# Exploring mutations in a minibinder against a SnoaL-like protein

The target is a bacterial SnoaL-like domain-containing protein: MSAHPGLTAWHAYMADGGDPQRLRSLLADDAVFHSPVVHTPQEGGDKVFAYLHAASHVLGGEHFRYLREIVDGDQACLEFQTELDGIQINGVDIIRWNDAGKIEDFKVMVRPLKAINKVWEKMAAMLAAQAG

The starting design is an 89-residue minibinder: SERRREIDEKFALRAALYNAIPKYERRIRELRARGGSESEIMKLESWTAAAAFVAKYLLEQLEAYMTPEDVANLTPEQRALIEKIKALQ

Computed backbone of the complex, before any changes:
Amino acid sequence: MSAHPGLTAWHAYMADGGDPQRLRSLLADDAVFHSPVVHTPQEGGDKVFAYLHAASHVLGGEHFRYLREIVDGDQACLEFQTELDGIQINGVDIIRWNDAGKIEDFKVMVRPLKAINKVWEKMAAMLAAQAG
Amino acid sequence: SERRREIDEKFALRAALYNAIPKYERRIRELRARGGSESEIMKLESWTAAAAFVAKYLLEQLEAYMTPEDVANLTPEQRALIEKIKALQ
């Protein structure tokens, strides 16, 4: 169940309200992020941190929960459900850890199509608002 | 028209996001100039990078959404915004 220390650390980060310094510490410096909509991966722990930090502001909160979790070795598939402005969002975080227990690959898939568009527009609105 | 307003609203959001980048960069410069918090600077640098990433993604989505008629009707400001976002990174 908690066989992988990286998965245990991920759940602790999620349960503890999403501290950004803790989030960055979970990411390998060469981590790669695969978004649900852009084919080109985002390379580098700082880029992965920037995306996940912004996403936590949009998707985080009382509605977010993990459903099925499938774990095999140094990889996990974590199905999630949340709600944003009345739109149900269902997706999966696919994570691989390196030998140091840091996230080296993070892939997100989301359904339905309207949910994808809503999430990204809310991220843009949040980032624009925080700048002012 | 409703279609035209929808397109304009999508461009407005992308413009607001693009314009956030220089605001973040200015705040970073101000913090550095007065010896401000390193953790706040790190946060602002990560959000600057995220804004650039999200702006490029949203532009790709908008370009895929627009018809040839939508593209033909873009204002000079909207056309300039497309080029500015494509030039990020």

The site spans two helical stretches of the target, F49 to H57 and W120 to A131, and loop residues including V37, V38 and Q42. Binder helix 1 lies along the later stretch, while helix 2 reaches both stretches and the loop.

All structures and binding outcomes here are computed, not measured. Each candidate is made from, and compared with, the best design so far, called the reference.

## 1. A20W

Binder A20, in helix 1, grazes target L127, A128 and A131. With A20W, predicted association is strongly disfavored relative to the reference. No reliable bound arrangement emerges, probably because there is too little room for tryptophan.

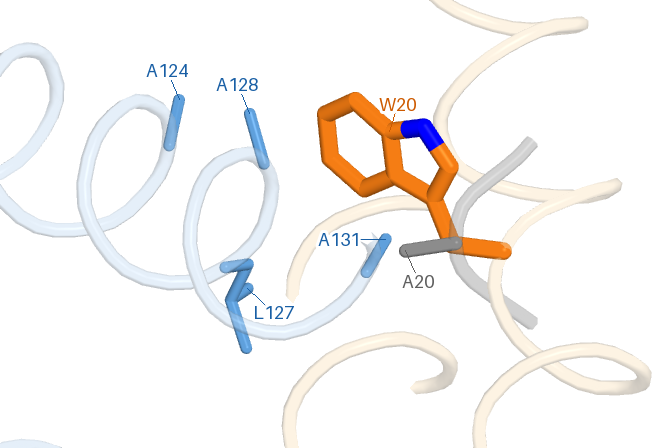
A20W, with the old side chain gray, the new one orange, and target A124, L127, A128 and A131 blue. Each close-up shows one of several predicted models, with close polar atoms joined by dashes; the text goes by what most predictions agree on, which may be fewer bonds.

## 2. Y24W

Binder Y24, in helix 1, hydrogen-bonds to the backbone of target L127 and A131 and rests against Q130 and A131. On trying Y24W, modelled binding holds steady, and the reference stays. Tryptophan touches all three residues without those hydrogen bonds, suggesting that aromatic packing can suffice.

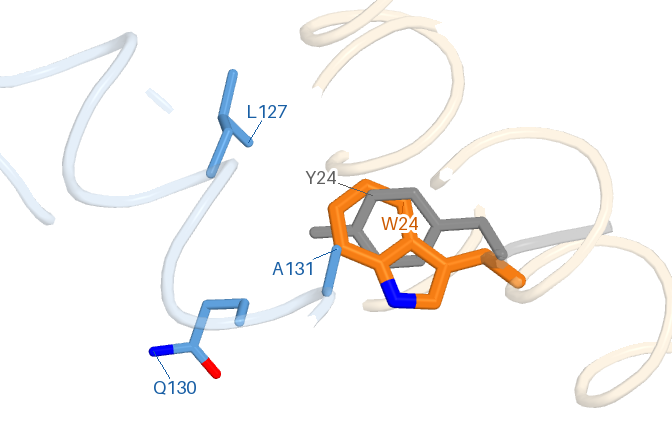
Y24W beside target L127, Q130 and A131.

## 3. R27P

Binder R27, in helix 1, hydrogen-bonds to the backbone of target Q130. The R27P candidate is predicted to underperform the reference. That bond disappears, as does the one from binder Y24 to target A131. Proline may distort the helix and so disturb its neighbors.

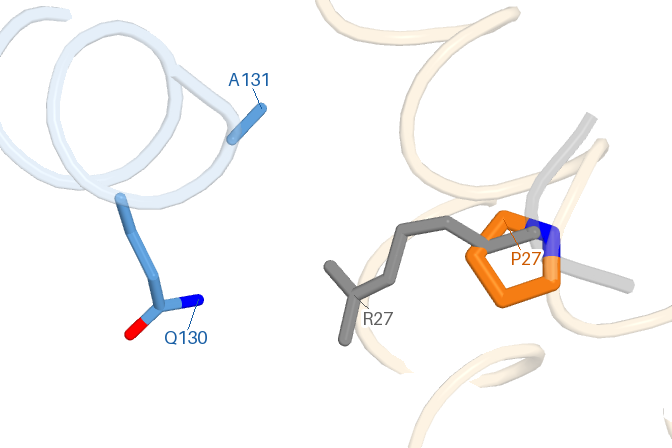
R27P near target Q130 and A131.

## 4. A20M

This mutation replaces the binder alanine beside target L127, A128 and A131. Introduce A20M and you get a steep decline in predicted binding. The binder cannot be placed with confidence. As with tryptophan, crowding is the likely cause, even though methionine is flexible.

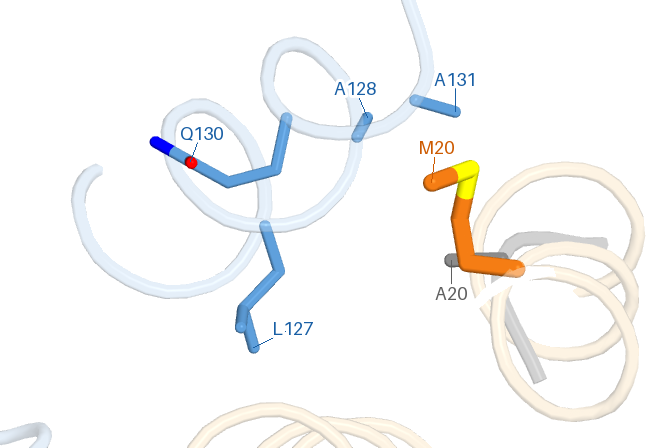
A20M beside target L127, A128, Q130 and A131.

## 5. Q89H

Q89, the binder's last residue, has no lasting target contact. Following Q89H, the binder is expected to bind about as strongly as before, so the reference stands. Histidine only brushes target K47, probably too lightly to matter.

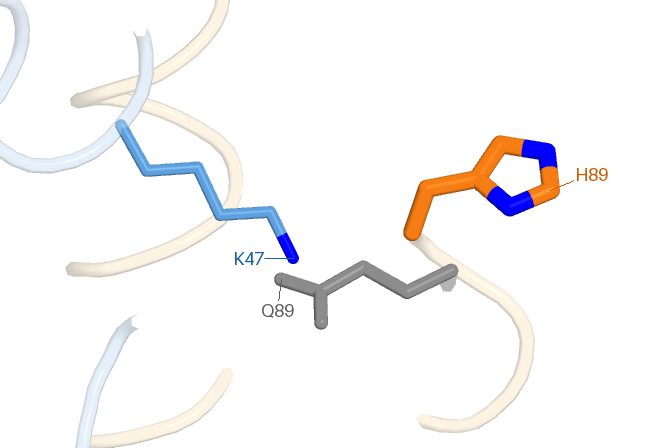
Q89H near target K47.

## 6. A50M

Binder A50, in helix 2, sits against target A50 and L127. The predicted affinity with A50M exceeds that of the reference, and the mutation is carried forward. Methionine reaches target Y51, A54, W120, M123 and L127. Its long nonpolar chain appears to fill space between the two target helices that alanine leaves empty.

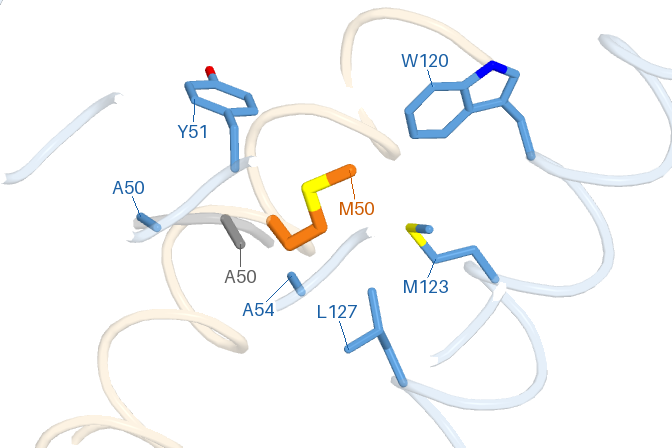
A50M among target A50, Y51, A54, W120, M123 and L127.

## 7. L17K

Binder L17, in helix 1, contacts target A124 and L127. For the L17K candidate, computed association is heavily disfavored relative to the reference. No dependable complex is predicted, plausibly because burying a charge against this nonpolar patch is costly.

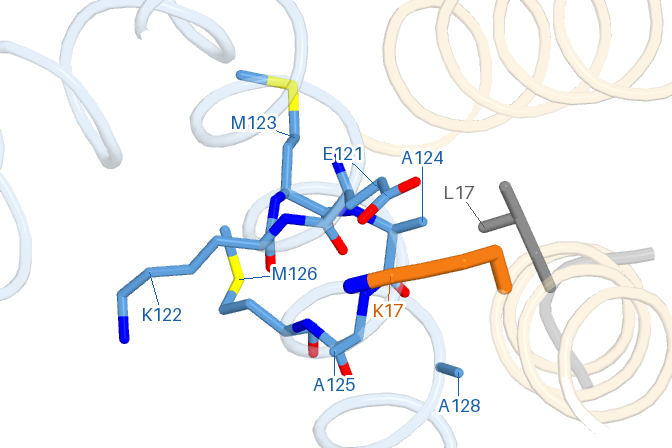
L17K laid onto the earlier design's pose, with target E121 through M126 and A128.

## 8. W47T

Binder W47, in helix 2, lies against target A54, H57, L127 and Q130. With W47T, modelled binding drops. Threonine only skims target L127 and seems too small to cover the surface that the rings occupy.

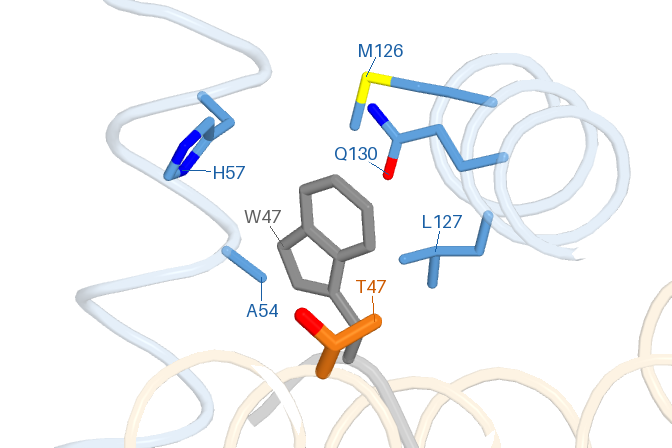
W47T facing target A54, H57, M126, L127 and Q130.

## 9. R27T

Binder R27 still donates its hydrogen bond to the backbone of target Q130. The R27T candidate performs like the reference in the prediction and is not adopted. Threonine makes no stable target contact, so the bond looks dispensable. This points to backbone disruption as the trouble with proline.

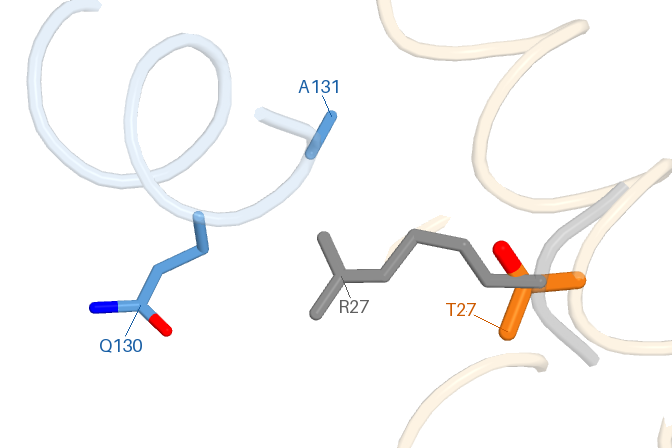
R27T near target Q130 and A131.

## 10. L13F

Binder L13, in helix 1, touches target E121, A124 and A125. Introduce L13F and you get no clear shift in predicted binding, so leucine stays. Phenylalanine keeps target A124 and A125 but loses E121, while gains and losses along binder helix 2 may cancel out.

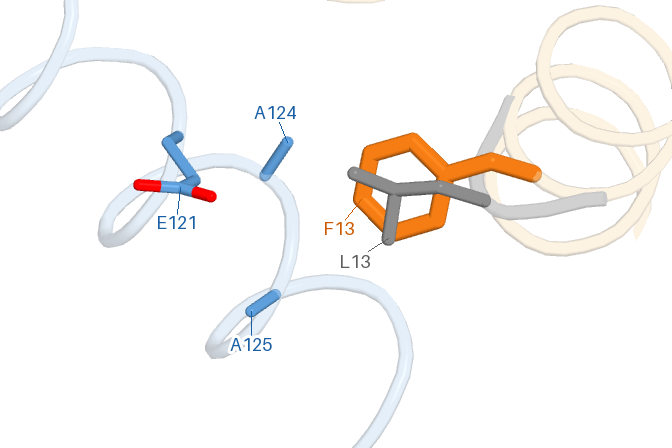
L13F beside target E121, A124 and A125.

## 11. E38Q

Binder E38, in helix 2, makes no persistent target contact. Following E38Q, computed binding is about as strong as before, leaving the reference unchanged. Glutamine does not engage the target either, so this charge probably matters little.

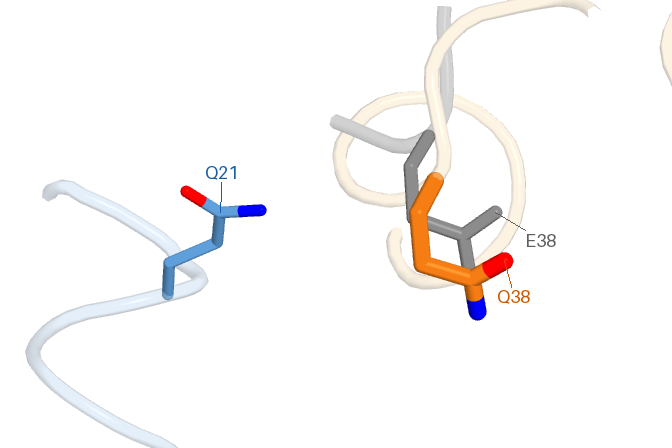
E38Q with target Q21.

## 12. W47F

Binder W47 covers target A54, H57, L127 and Q130. The affinity predicted for W47F exceeds that of the reference, which this candidate replaces. Phenylalanine keeps the same partners, and binder S46 gains hydrogen bonds to the backbone of target A50 and A54. The smaller ring may let helix 2 settle better while preserving the packing that threonine loses.

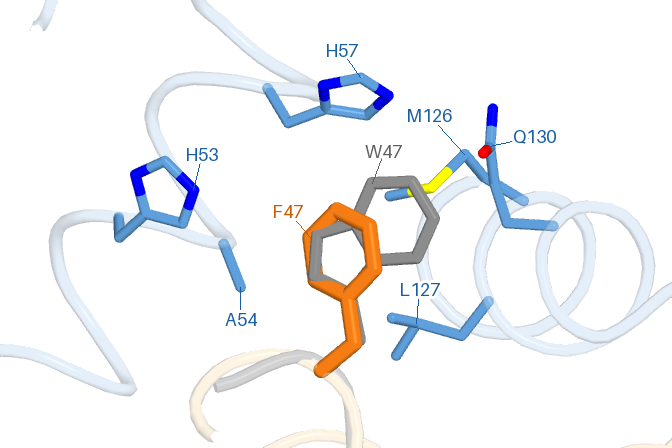
W47F among target H53, A54, H57, M126, L127 and Q130.

## 13. S46H

Besides making those backbone bonds, binder S46 touches target A50 and H53. With S46H, modelled association is disfavored relative to the reference. Histidine meets target K47 and A50 without the bonds, and binder M42 loses target P20, Q21 and F49. The added bulk probably displaces this part of helix 2.

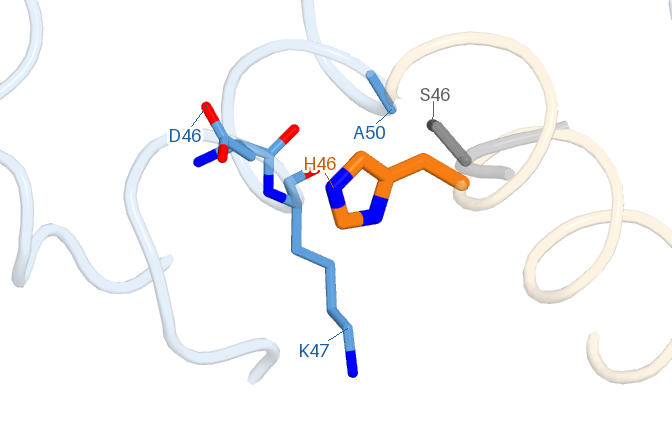
S46H with target D46, K47 and A50, the old binder laid onto the new pose.

## 14. K23R

Binder K23, in helix 1, leans on target A131. On trying K23R, predicted binding holds steady, and lysine is retained. Arginine touches the same residue, suggesting that either long, positive side chain serves at this edge.

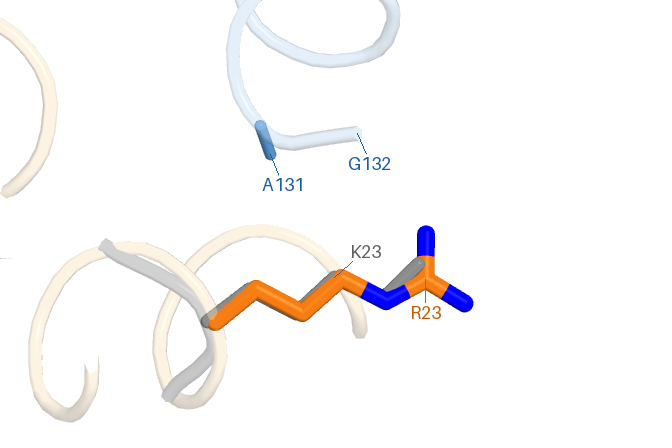
K23R beside target A131 and G132.

## 15. M42W

Binder M42, in helix 2, contacts target P20, Q21 and F49. The M42W candidate is computed to underperform the reference. Tryptophan keeps these partners and adds target R24, but binder S46 loses its bonds to the target backbone. The larger group may gain its contact at the expense of the fit one turn away.

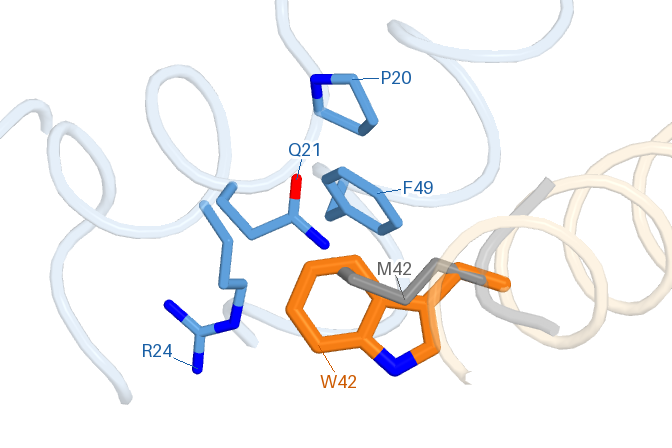
M42W against target P20, Q21, R24 and F49.

## 16. Y24F

Binder Y24 hydrogen-bonds to the target backbone at L127 and A131 and contacts Q130 and A131. Introduce Y24F and you get improved predicted binding, making this the new reference. The ring still meets target Q130 and A131, with no contact changes elsewhere. Contacts alone do not explain the gain; perhaps the hydroxyl's bonds fail to repay the cost of leaving water.

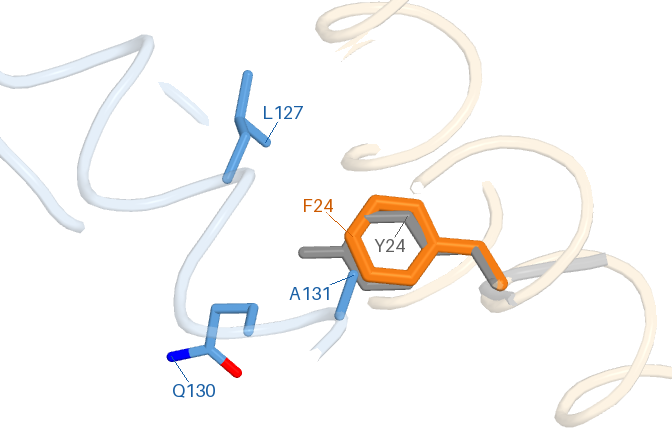
Y24F beside target L127, Q130 and A131.

## 17. L17V

Binder L17 rests on target A124 and L127. Following L17V, the binder is expected to bind more strongly, and the mutation joins the reference. Valine touches only target A124, but binder F24 now reaches target L127 and binder V54 reaches target M123. A shorter side chain that stays nonpolar may let both helices seat more snugly.

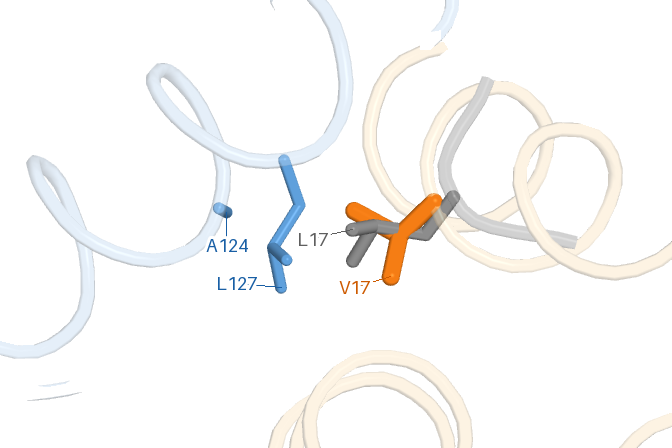
L17V beside target A124 and L127.

## 18. F53L

Binder F53, in helix 2, spans target loop residues S35, V37, V38 and Q42, plus Y51 and W120. The predicted affinity with F53L trails that of the reference. Leucine retains only target V38 and Y51, suggesting that it takes a broad ring to bridge the loop and helices.

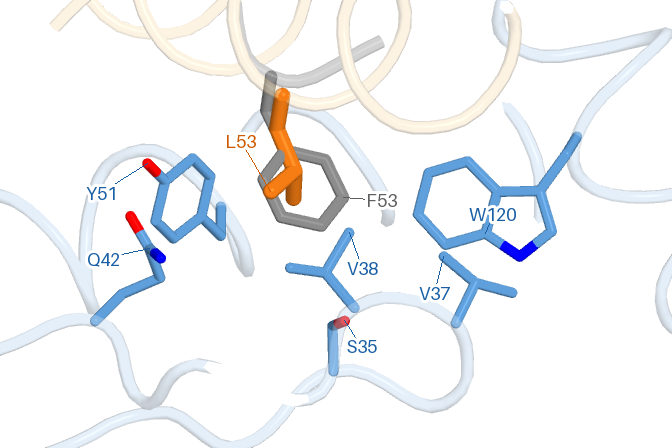
F53L among target S35, V37, V38, Q42, Y51 and W120.

## 19. M50I

Binder M50 nestles among target Y51, A54, W120, M123 and L127. For the M50I candidate, modelled association is strongly disfavored relative to the reference. Isoleucine loses target W120 and M123, and contacts around binder S46 rearrange. Although nonpolar, it probably lacks methionine's reach, and its branch near the backbone may fit poorly.

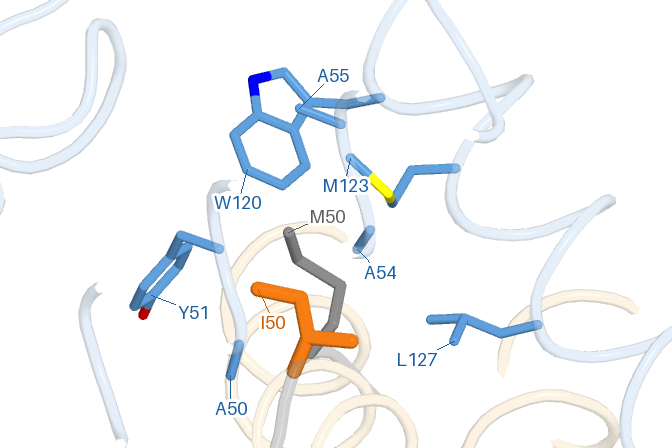
M50I among target Y51, A54, W120, M123 and L127.

## The final design and what this target wants

The best design carries L17V/Y24F/W47F/A50M: SERRREIDEKFALRAAVYNAIPKFERRIRELRARGGSESEIMKLESFTAMAAFVAKYLLEQLEAYMTPEDVANLTPEQRALIEKIKALQ

It is predicted to bind far better than the starting design, and its interface is modelled with confidence.

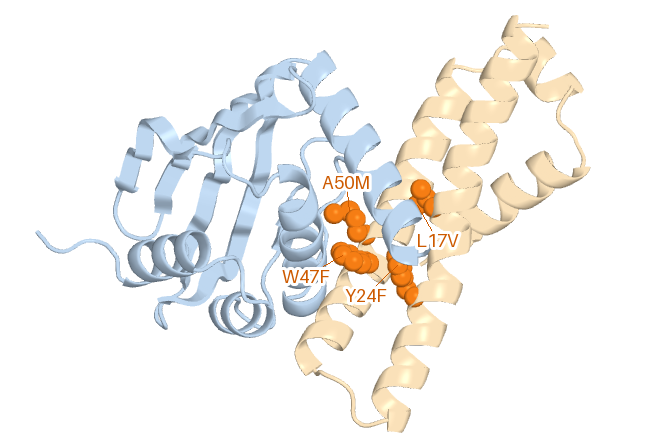
The final complex, with the target pale blue, the binder pale orange and the side chains of L17V/Y24F/W47F/A50M as orange spheres.

The predictions favor a largely nonpolar interface centered on binder helix 2. Position 50 does best with a long, unbranched side chain reaching target W120 and M123. Phenylalanine suits position 47, against target H57 and L127, and position 53, against the target loop. Small, polar S46 bonds to the target backbone, and flexible M42 is preferred to tryptophan. Binder V54 and Y57 also contact target W120, though no candidate varies them.

On binder helix 1, the predictions favor compact nonpolar residues, valine at 17 and alanine at 20, with phenylalanine at 24. Positions 13, 23 and 27 tolerate some change. The predictions argue against bulk at binder positions 20, 42 and 46, lysine at 17, proline at 27, and shorter, branched replacements at 47, 50 and 53.